Target, the dehydratase FabZ (3-hydroxyacyl-[acyl-carrier-protein] dehydratase) of Acinetobacter baumannii: MQIQTIRQYLPHRYPFLLVDRVTEVTDNSIVGYKNVSINEEFLQGHFPEYPIMPGVLIVEALAQVSGVLGFIMNNETPKPGSLFLFAGAERVRFKKQVVAGDQLVLKSELVMQKRGIYKYNCTASVDGIVAATAEIMISHQKTEQA

Starting design, an 89-residue minibinder: DDEDERDEILLEAAELLFNGNFDKPSEAAETIAEFLSNYADYFDENEQFIFQYENKKQGEIWYITASLVEDEDGKYKFKIDVEVFNYNR

A model of the two together, with the target as the first chain:
């Protein structure tokens, strides 16, 4: 899955579209990646002497790839009246810093779906070494309330 | 079960942010800290939780990280950090 297709599933744009490609999709899992360039907007000022990808943006990237899986599973793309909300991340662990030149591999597996709530077990890795883990909740809320 | 209750607590926190209207990151942080303080027993020490708030007026996204930590008296508290990202540069 190339960026043109990813942009149909995700409304995010510069500087917050954090999934470059999707390489695997199953019924309940997805693998994608982000290449971390020295020119990333989020590396400016974080930190001038030692550029490090902010941990919260690793989690954001995991949330984005999870959202793509959610749209695929529902045979949907973003549309009015249908709201997919990043509800939060829990059990977040940062194990390795992510720096310019890294390819950040993003893995997500759906582990719970109840009443419009989707929960994913997520792992971000560089060169096969885990950089972060998280459980991510995404809420699908419809805005059709009278 | 306990997992369902944790999920409900976290979703309620996220809804407080989604339905809220905050001028400063500290206001969102205080809201999350106060809400979660009622539920410290549901979570493990050193867990991190991340919530998001979009301030469309300022063109910002705020990530609110809550960590359950033990103080020197053996009581659990939430430490809150906020990171602000501008998308209108």
């Amino acid at each position: 899955m190339q960026i043109q297709t990813i942009r149909q599933y995700l409304p995010h744009r510069y500087p917050f579209l954090l999934v470059d490609r999707v390489t695997e999709v199953t019924d309940n899992s997805i693998v994608g990646y982000k290449n971390v360039s020295i020119n990333e907007e989020f590396l400016q000022g974080h930190f001038p002497e030692y550029p490090i990808m902010p941990g919260v943006l690793i989690v954001e990237a995991l949330a984005q790839v999870s959202g793509v899986l959610g749209f695929i599973m529902n045979n949907e793309t973003p549309k009015p009246g249908s709201l997919f909300l990043f509800a939060g991340a829990e059990r977040v662990r940062f194990k390795k810093q992510v720096v310019a030149g890294d390819q950040l591999v993003l893995k997500s597996e759906l582990v719970m779906q109840k009443r419009g709530i989707y929960k994913y077990n997520c792992t971000a890795s560089v060169d096969g070494i885990v950089a972060a883990t998280a459980e991510i909740m995404i809420s699908h809320q419809k805005t059709e309330q009278a | 079960d306990d997992e369902d209750e944790r999920d409900e607590i976290l979703l309620e926190a996220a809804e407080l942010l989604f339905n809220g209207n905050f001028d400063k990151p500290s206001e969102a942080a205080e809201t999350i800290a106060e809400f979660l303080s009622n539920y410290a027993d549901y979570f493990d020490e050193n867990e991190q939780f991340i919530f998001q708030y979009e301030n469309k007026k300022q063109g910002e996204i705020w990530y609110i990280t809550a960590s359950l930590v033990e103080d020197e008296d053996g009581k659990y508290k939430f430490k809150i950090d906020v990171e602000v990202f501008n998308y209108n540069r």

The site centers on the target strand around Ala89 to Val92, which pairs with the binder's first strand. On one side, the binder's first helix covers target Ile117 and Met137, amid the charged Glu90, Arg91 and Lys119. On the other, its sheet meets target Phe16, Pro54, Val56, Leu57 and Glu60.

All structures and binding outcomes here are computed, and none is measured. Each mutant is made from and compared with the template, the best design so far. Substitutions are always in the binder.

## Mutant 1

Binder Asp7 forms a salt bridge with target Lys119, and binder Gln52 hydrogen-bonds to target Glu60. What does Asp7Ile/Gln52His do to binding?

Prediction: It impairs binding. Ile7 rests against target Met112, Lys119 and Met137, and His52 against target Phe86. Both polar links are gone, and either loss could be responsible.

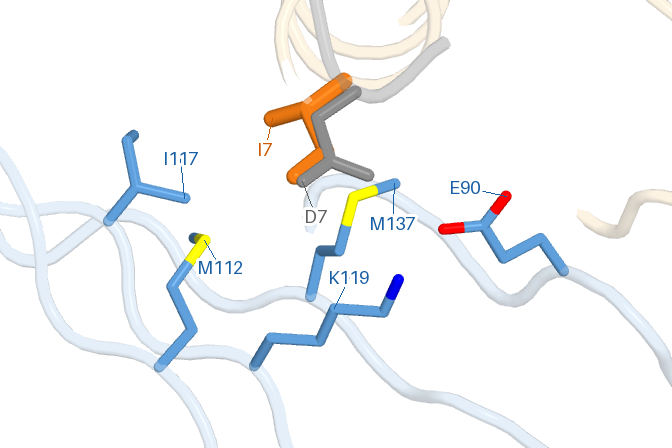
Asp7Ile, with the old side chain in gray, the new in orange, and target residues including Met112, Lys119 and Met137 in blue. Throughout, dashed lines are the polar contacts of just the one model drawn; the text goes by what most predictions agree on, which may be fewer bonds.

## Mutant 2

The binder's loop residue Asn46 has a backbone hydrogen bond with target Arg93, while Gln52 meets target Glu60 and Phe86. Does Asn46Gly/Gln52Lys damage binding?

Prediction: It doesn't; binding improves, and this becomes the template. Gly46 makes no lasting contact here. Lys52 stays against target Phe86 and forms a salt bridge with Glu60, a plausible source of the gain, though glycine may contribute.

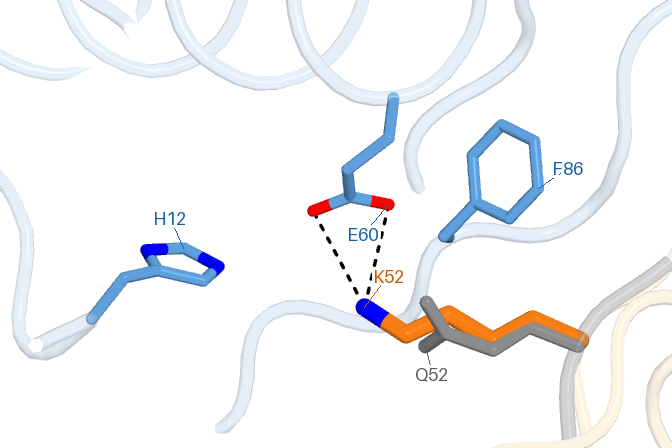
Gln52Lys with target His12, Glu60 and Phe86.

## Mutant 3

Binder Leu10 touches target Glu90 and Met137, and binder Gln48 pairs with the backbone of target Arg91 and Val92. Would Leu10Glu/Gln48Trp bind any differently from the template?

Prediction: Yes, more weakly. Glu10 loses target Met137 and puts negative charge beside Glu90. Trp48 reaches target Phe94 but gives up the backbone pairing. Either change could hurt.

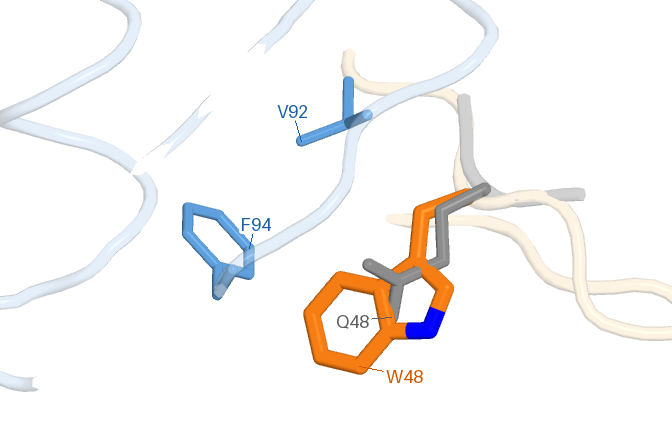
Gln48Trp with target Val92 and Phe94.

## Mutant 4

Binder Glu3 forms salt bridges with target Arg91 and Lys119. Binder Asp7 shares that lysine, and Asn86 grazes target Pro15 and Phe16. Which way does affinity move with Glu3Gln/Asp7Glu/Asn86Gly?

Prediction: Downward. Glu7 keeps the aspartate's contacts, so the likelier causes are the salt bridges Gln3 cannot make or a strand loosened by Gly86.

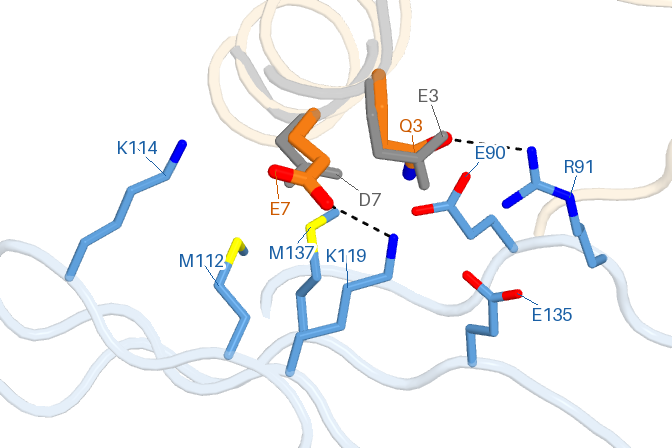
Asp7Glu and Glu3Gln near target Glu90, Arg91 and Lys119.

## Mutant 5

The binder's loop residue Glu47 pairs with target Arg91 but lies near Glu90. Is Glu47Arg a tighter or a looser binder than the template?

Prediction: Looser. Arg47 pairs with target Glu90 and faces the like charge of Arg91. Binder Arg6 and Leu10 lose their contacts with that glutamate, suggesting that the new bridge comes at the helix's expense.

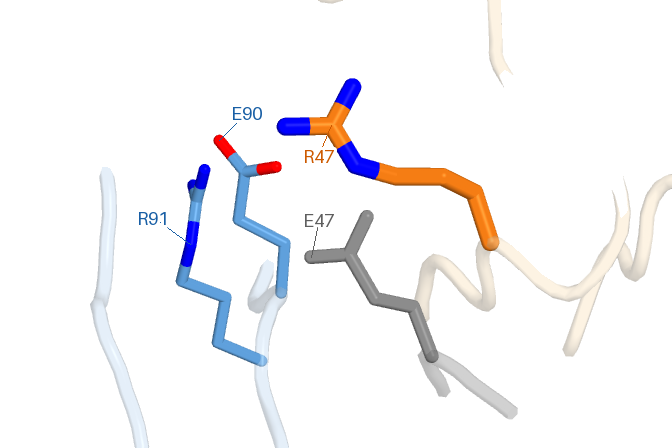
Glu47Arg with target Glu90 and Arg91.

## Mutant 6

On the binder's first helix, Asp4 and Arg6 form salt bridges with target Lys114 and Glu90, respectively. How does Asp4Leu/Arg6Leu affect binding?

Prediction: It weakens binding. Each leucine only brushes the former partner, so two charge pairs appear to be lost with little packing in return.

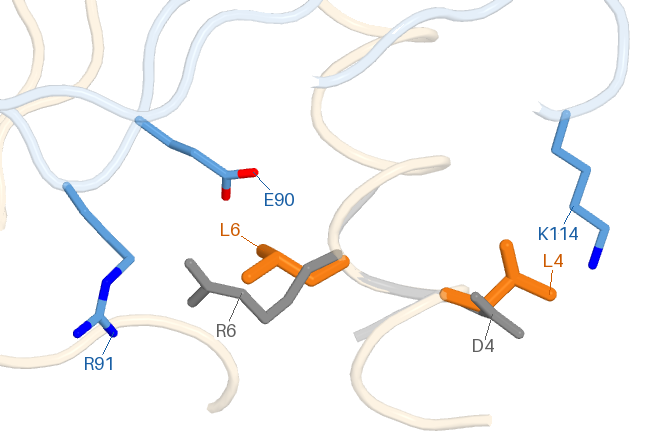
Arg6Leu and Asp4Leu with target Glu90, Arg91 and Lys114.

## Mutant 7

On the binder's third strand, Glu83 touches target Val56, and Phe85 covers target Phe16, Pro54, Val56 and Leu57. Does Glu83Val/Phe85Ile harm binding?

Prediction: It does; binding suffers. Val83 still touches target Val56, but Ile85 retains only target Phe16. Poorer coverage of this hydrophobic patch is the likely cost, though the substitutions are not tested separately.

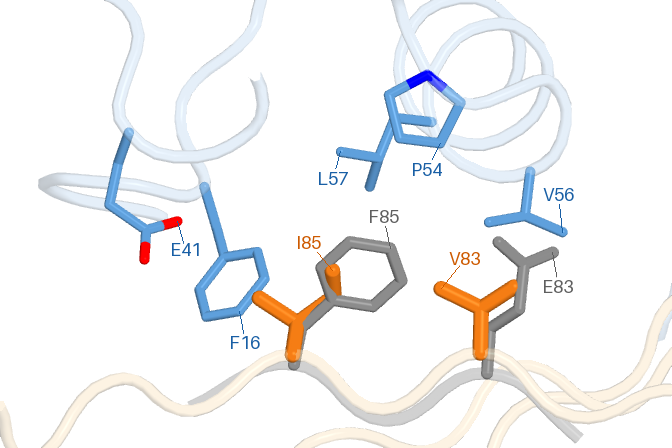
Phe85Ile and Glu83Val near target Phe16, Pro54, Val56 and Leu57.

## Mutant 8

Binder Glu47 bridges to target Arg91, Gln48 pairs with the target strand and touches its Val92, and Phe49 lies against target Glu90. Would Glu47Tyr/Gln48Asp/Phe49Tyr bind any differently?

Prediction: Yes, more strongly, and all three substitutions enter the template. Tyr47 lies against target Arg91 and Arg93, Tyr49 against target Glu90 and Arg91, and Asp48 preserves the backbone pairing. Aromatic rings pack well against arginine, which may explain the joint gain.

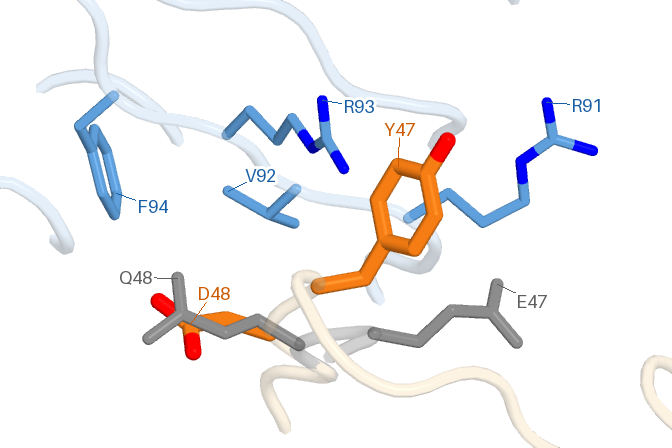
Gln48Asp and Glu47Tyr with target Arg91, Val92, Arg93 and Phe94.

## Mutant 9

Binder Tyr47 and Tyr49 now share target Arg91, while binder Phe85 covers target Pro54, Val56 and Leu57. Where does affinity go with Tyr47Trp/Tyr49Phe/Phe85Arg?

Prediction: Sharply downward. Trp47 loses target Arg93, and Phe49 loses target Arg91. Arg85 touches target Phe16 and Pro54 but leaves Val56 and Leu57. A charge at this hydrophobic patch probably compounds the lost packing.

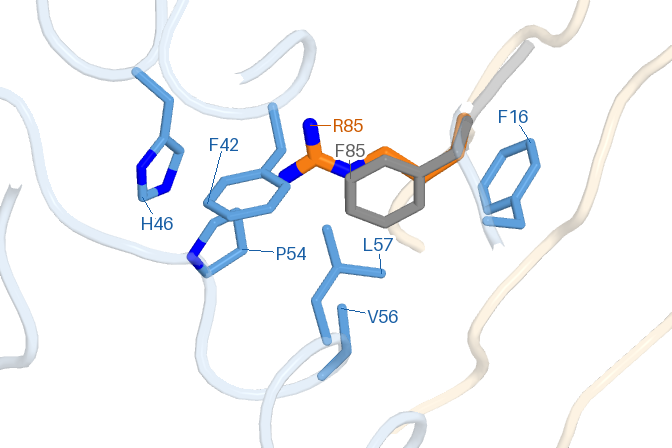
Phe85Arg near target Phe16, Pro54, Val56 and Leu57.

## Mutant 10

Binder Asp7 pairs with target Lys119, Ala14 touches target Ala87, and Asp48 bonds to the target backbone. Does Asp7Arg/Ala14Leu/Asp48Phe bind more tightly or more loosely?

Prediction: More loosely. Leu14 and Phe48 keep the old contacts, and Phe48 adds packing with target Val92 and Phe94. However, Arg7 trades the salt bridge for a position near target Lys114, and the helix loses packing at Leu11 and Phe18. Repulsion or added bulk may unsettle it.

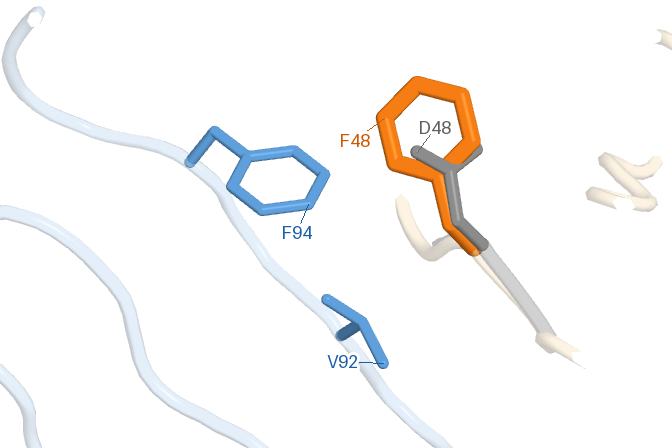
Asp48Phe with target Val92 and Phe94.

## Mutant 11

The methyl group of binder Ala14 sits against target Ala87. What does Ala14Ser do to binding?

Prediction: It leaves binding about the same, and the template stays. Ser14 keeps the contact and adds a hydrogen bond to the backbone of target Ala87. That bond may only repay the cost of taking a hydroxyl out of water.

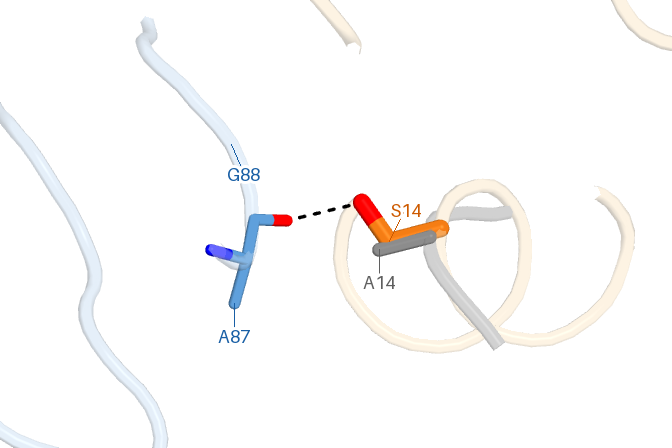
Ala14Ser with target Ala87 and Gly88.

## Mutant 12

Binder Phe18 touches target Leu85, while Phe35, in the binder's second helix, has no consistent target contact. Does Phe18Arg/Phe35Leu damage binding?

Prediction: It doesn't; binding is stable, and the template is kept. Neither new residue settles against the target, suggesting that the Phe18 contact contributes little.

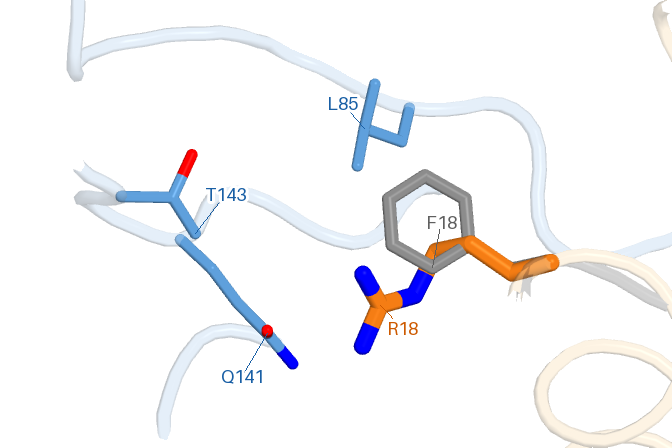
Phe18Arg with target Leu85, Gln141 and Thr143.

## Mutant 13

Binder Glu3 pairs with target Lys119 close to Glu135, while binder Glu15 has no regular target partner. Would Glu3Trp/Glu15Ala bind any differently?

Prediction: No, essentially no differently, so neither substitution is kept. Trp3 spreads over target Met112, Lys114, Ile117 and Lys119, and Ala15 stays out of contact. The new packing may offset the lost salt bridge.

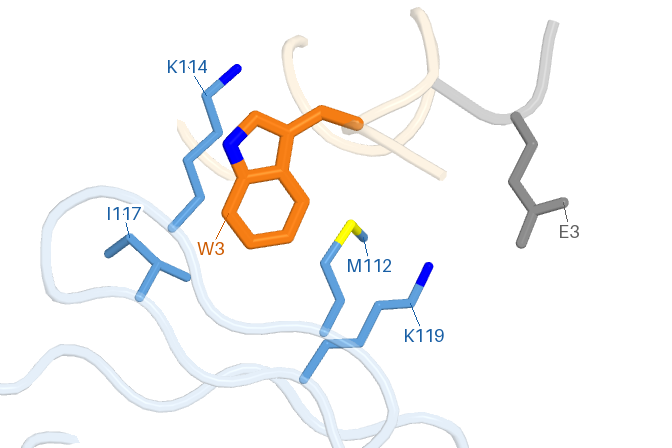
Glu3Trp, with the old binder laid onto the new pose, beside target Met112, Lys114, Ile117 and Lys119.

## Mutant 14

Binder Asp7 contacts target Lys119 and Met137, and binder Tyr49 lies over target Glu90 and Arg91. In which direction does Asp7Arg/Tyr49Ala move affinity?

Prediction: Downward. Arg7 touches target Met112, Ile117 and Met137, but nears the positive Lys114. Binder positions 3 and 7 both lose their bridges to target Lys119, and Ala49 scarcely reaches the target. New contacts from binder Asp4 and Tyr47 apparently cannot compensate.

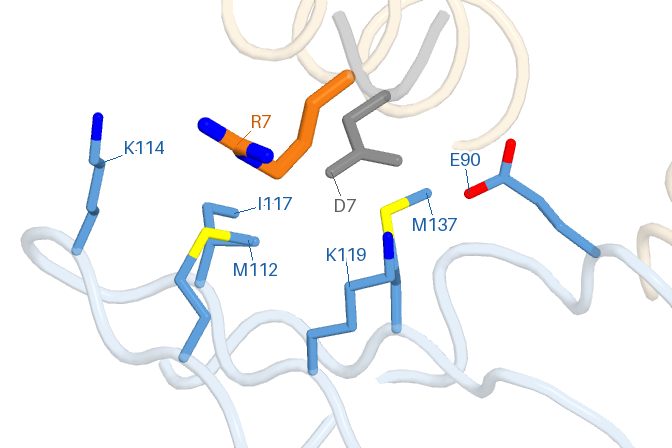
Asp7Arg near target Met112, Lys114, Ile117, Lys119 and Met137.

## Mutant 15

The binder's loop residue Asp44 has no persistent target contact. Is Asp44Glu tighter or looser than the template?

Prediction: Neither; affinity roughly matches, and Asp44 stays. The longer Glu44 forms a salt bridge with target Arg91, but restraining a flexible side chain may cancel the benefit.

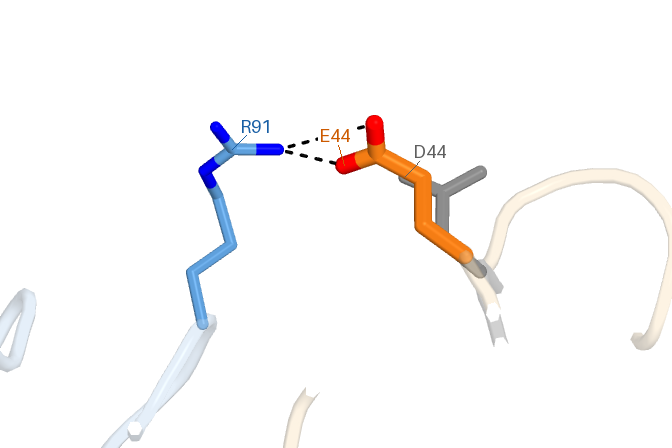
Asp44Glu with target Arg91.

## Mutant 16

Binder Asp7 bridges to target Lys119 and touches Met137, close to Glu90. What does Asp7Glu alone do to binding?

Prediction: It leaves binding essentially unchanged and is not carried forward. Glu7 makes the same contacts, suggesting that either acid fits here.

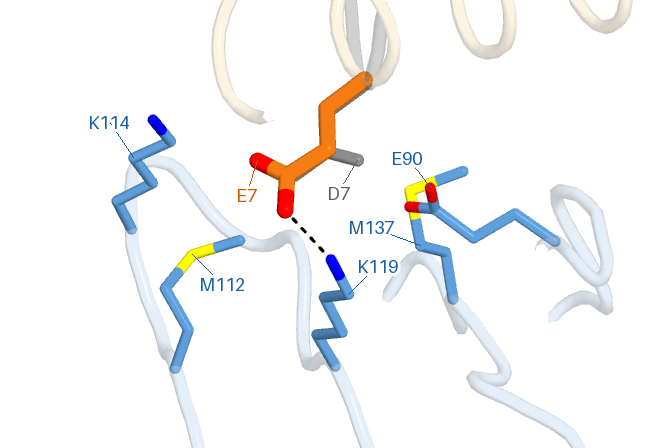
Asp7Glu near target Glu90, Lys119 and Met137.

## Mutant 17

Leu10, on the binder's first helix, rests against target Glu90 and Met137. Does Leu10Ile harm binding?

Prediction: It doesn't; binding improves, and Ile10 joins the template. It touches the same two residues, while binder Phe18 loses target Leu85. These contacts do not explain the gain, though the different branching may fit better.

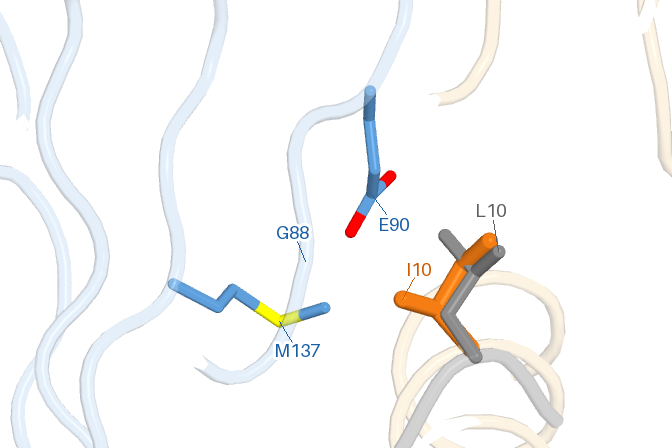
Leu10Ile with target Gly88, Glu90 and Met137.

## Mutant 18

Binder Asp7 still pairs with target Lys119, and binder Asn86 just grazes target Pro15. Would Asp7Glu/Asn86Lys bind any differently from the template?

Prediction: No, binding is much the same, and the template stands. Glu7 preserves the salt bridge, while Lys86 only skims target Pro15, Phe16 and Glu41, probably too lightly to matter.

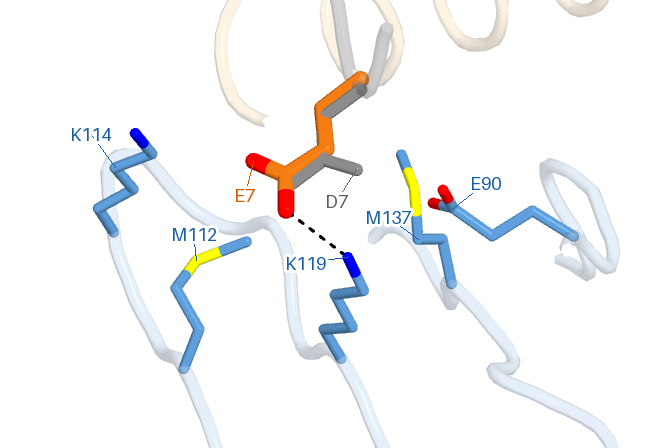
Asp7Glu beside target Glu90, Lys119 and Met137.

## What does this target want from a binder?

The best design is mutant 17, predicted to bind far better than the start. It carries Leu10Ile/Asn46Gly/Glu47Tyr/Gln48Asp/Phe49Tyr/Gln52Lys.

Final sequence: DDEDERDEIILEAAELLFNGNFDKPSEAAETIAEFLSNYADYFDEGYDYIFKYENKKQGEIWYITASLVEDEDGKYKFKIDVEVFNYNR

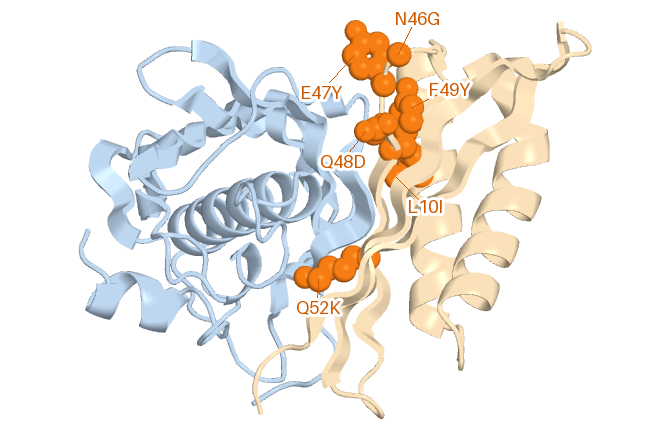
The final complex, with the target in pale blue, the binder in pale orange, and side chains that differ from the start as orange spheres.

The predictions favor a binder strand paired with the target's through positions 48 and 50, with Ile50 against target Val56, Val59 and Val92. Around it, they favor tyrosines at 47 and 49 against target Arg91, aspartate at 48, and lysine at 52 opposite target Glu60. Gly46 accompanies these and, in the final model, has a backbone hydrogen bond with target Arg93. These substitutions arrive in groups, so their individual shares are unknown.

On the binder's helix, the predictions favor isoleucine at 10 over target Met137, an acid at 7 for target Lys119, and arginine at 6 for target Glu90. On its sheet, the aromatic Tyr63 and Phe85 cover target Val56 and Leu57.

The predictions argue against arginine at binder position 47. From combined substitutions, they also disfavor isoleucine or arginine at 7, leucines at 4 and 6, an acid at 10, large aromatics at 48, alanine at 49, and isoleucine or arginine at 85. An extra hydrogen bond or salt bridge, as at binder positions 14 and 44, does not by itself raise predicted affinity.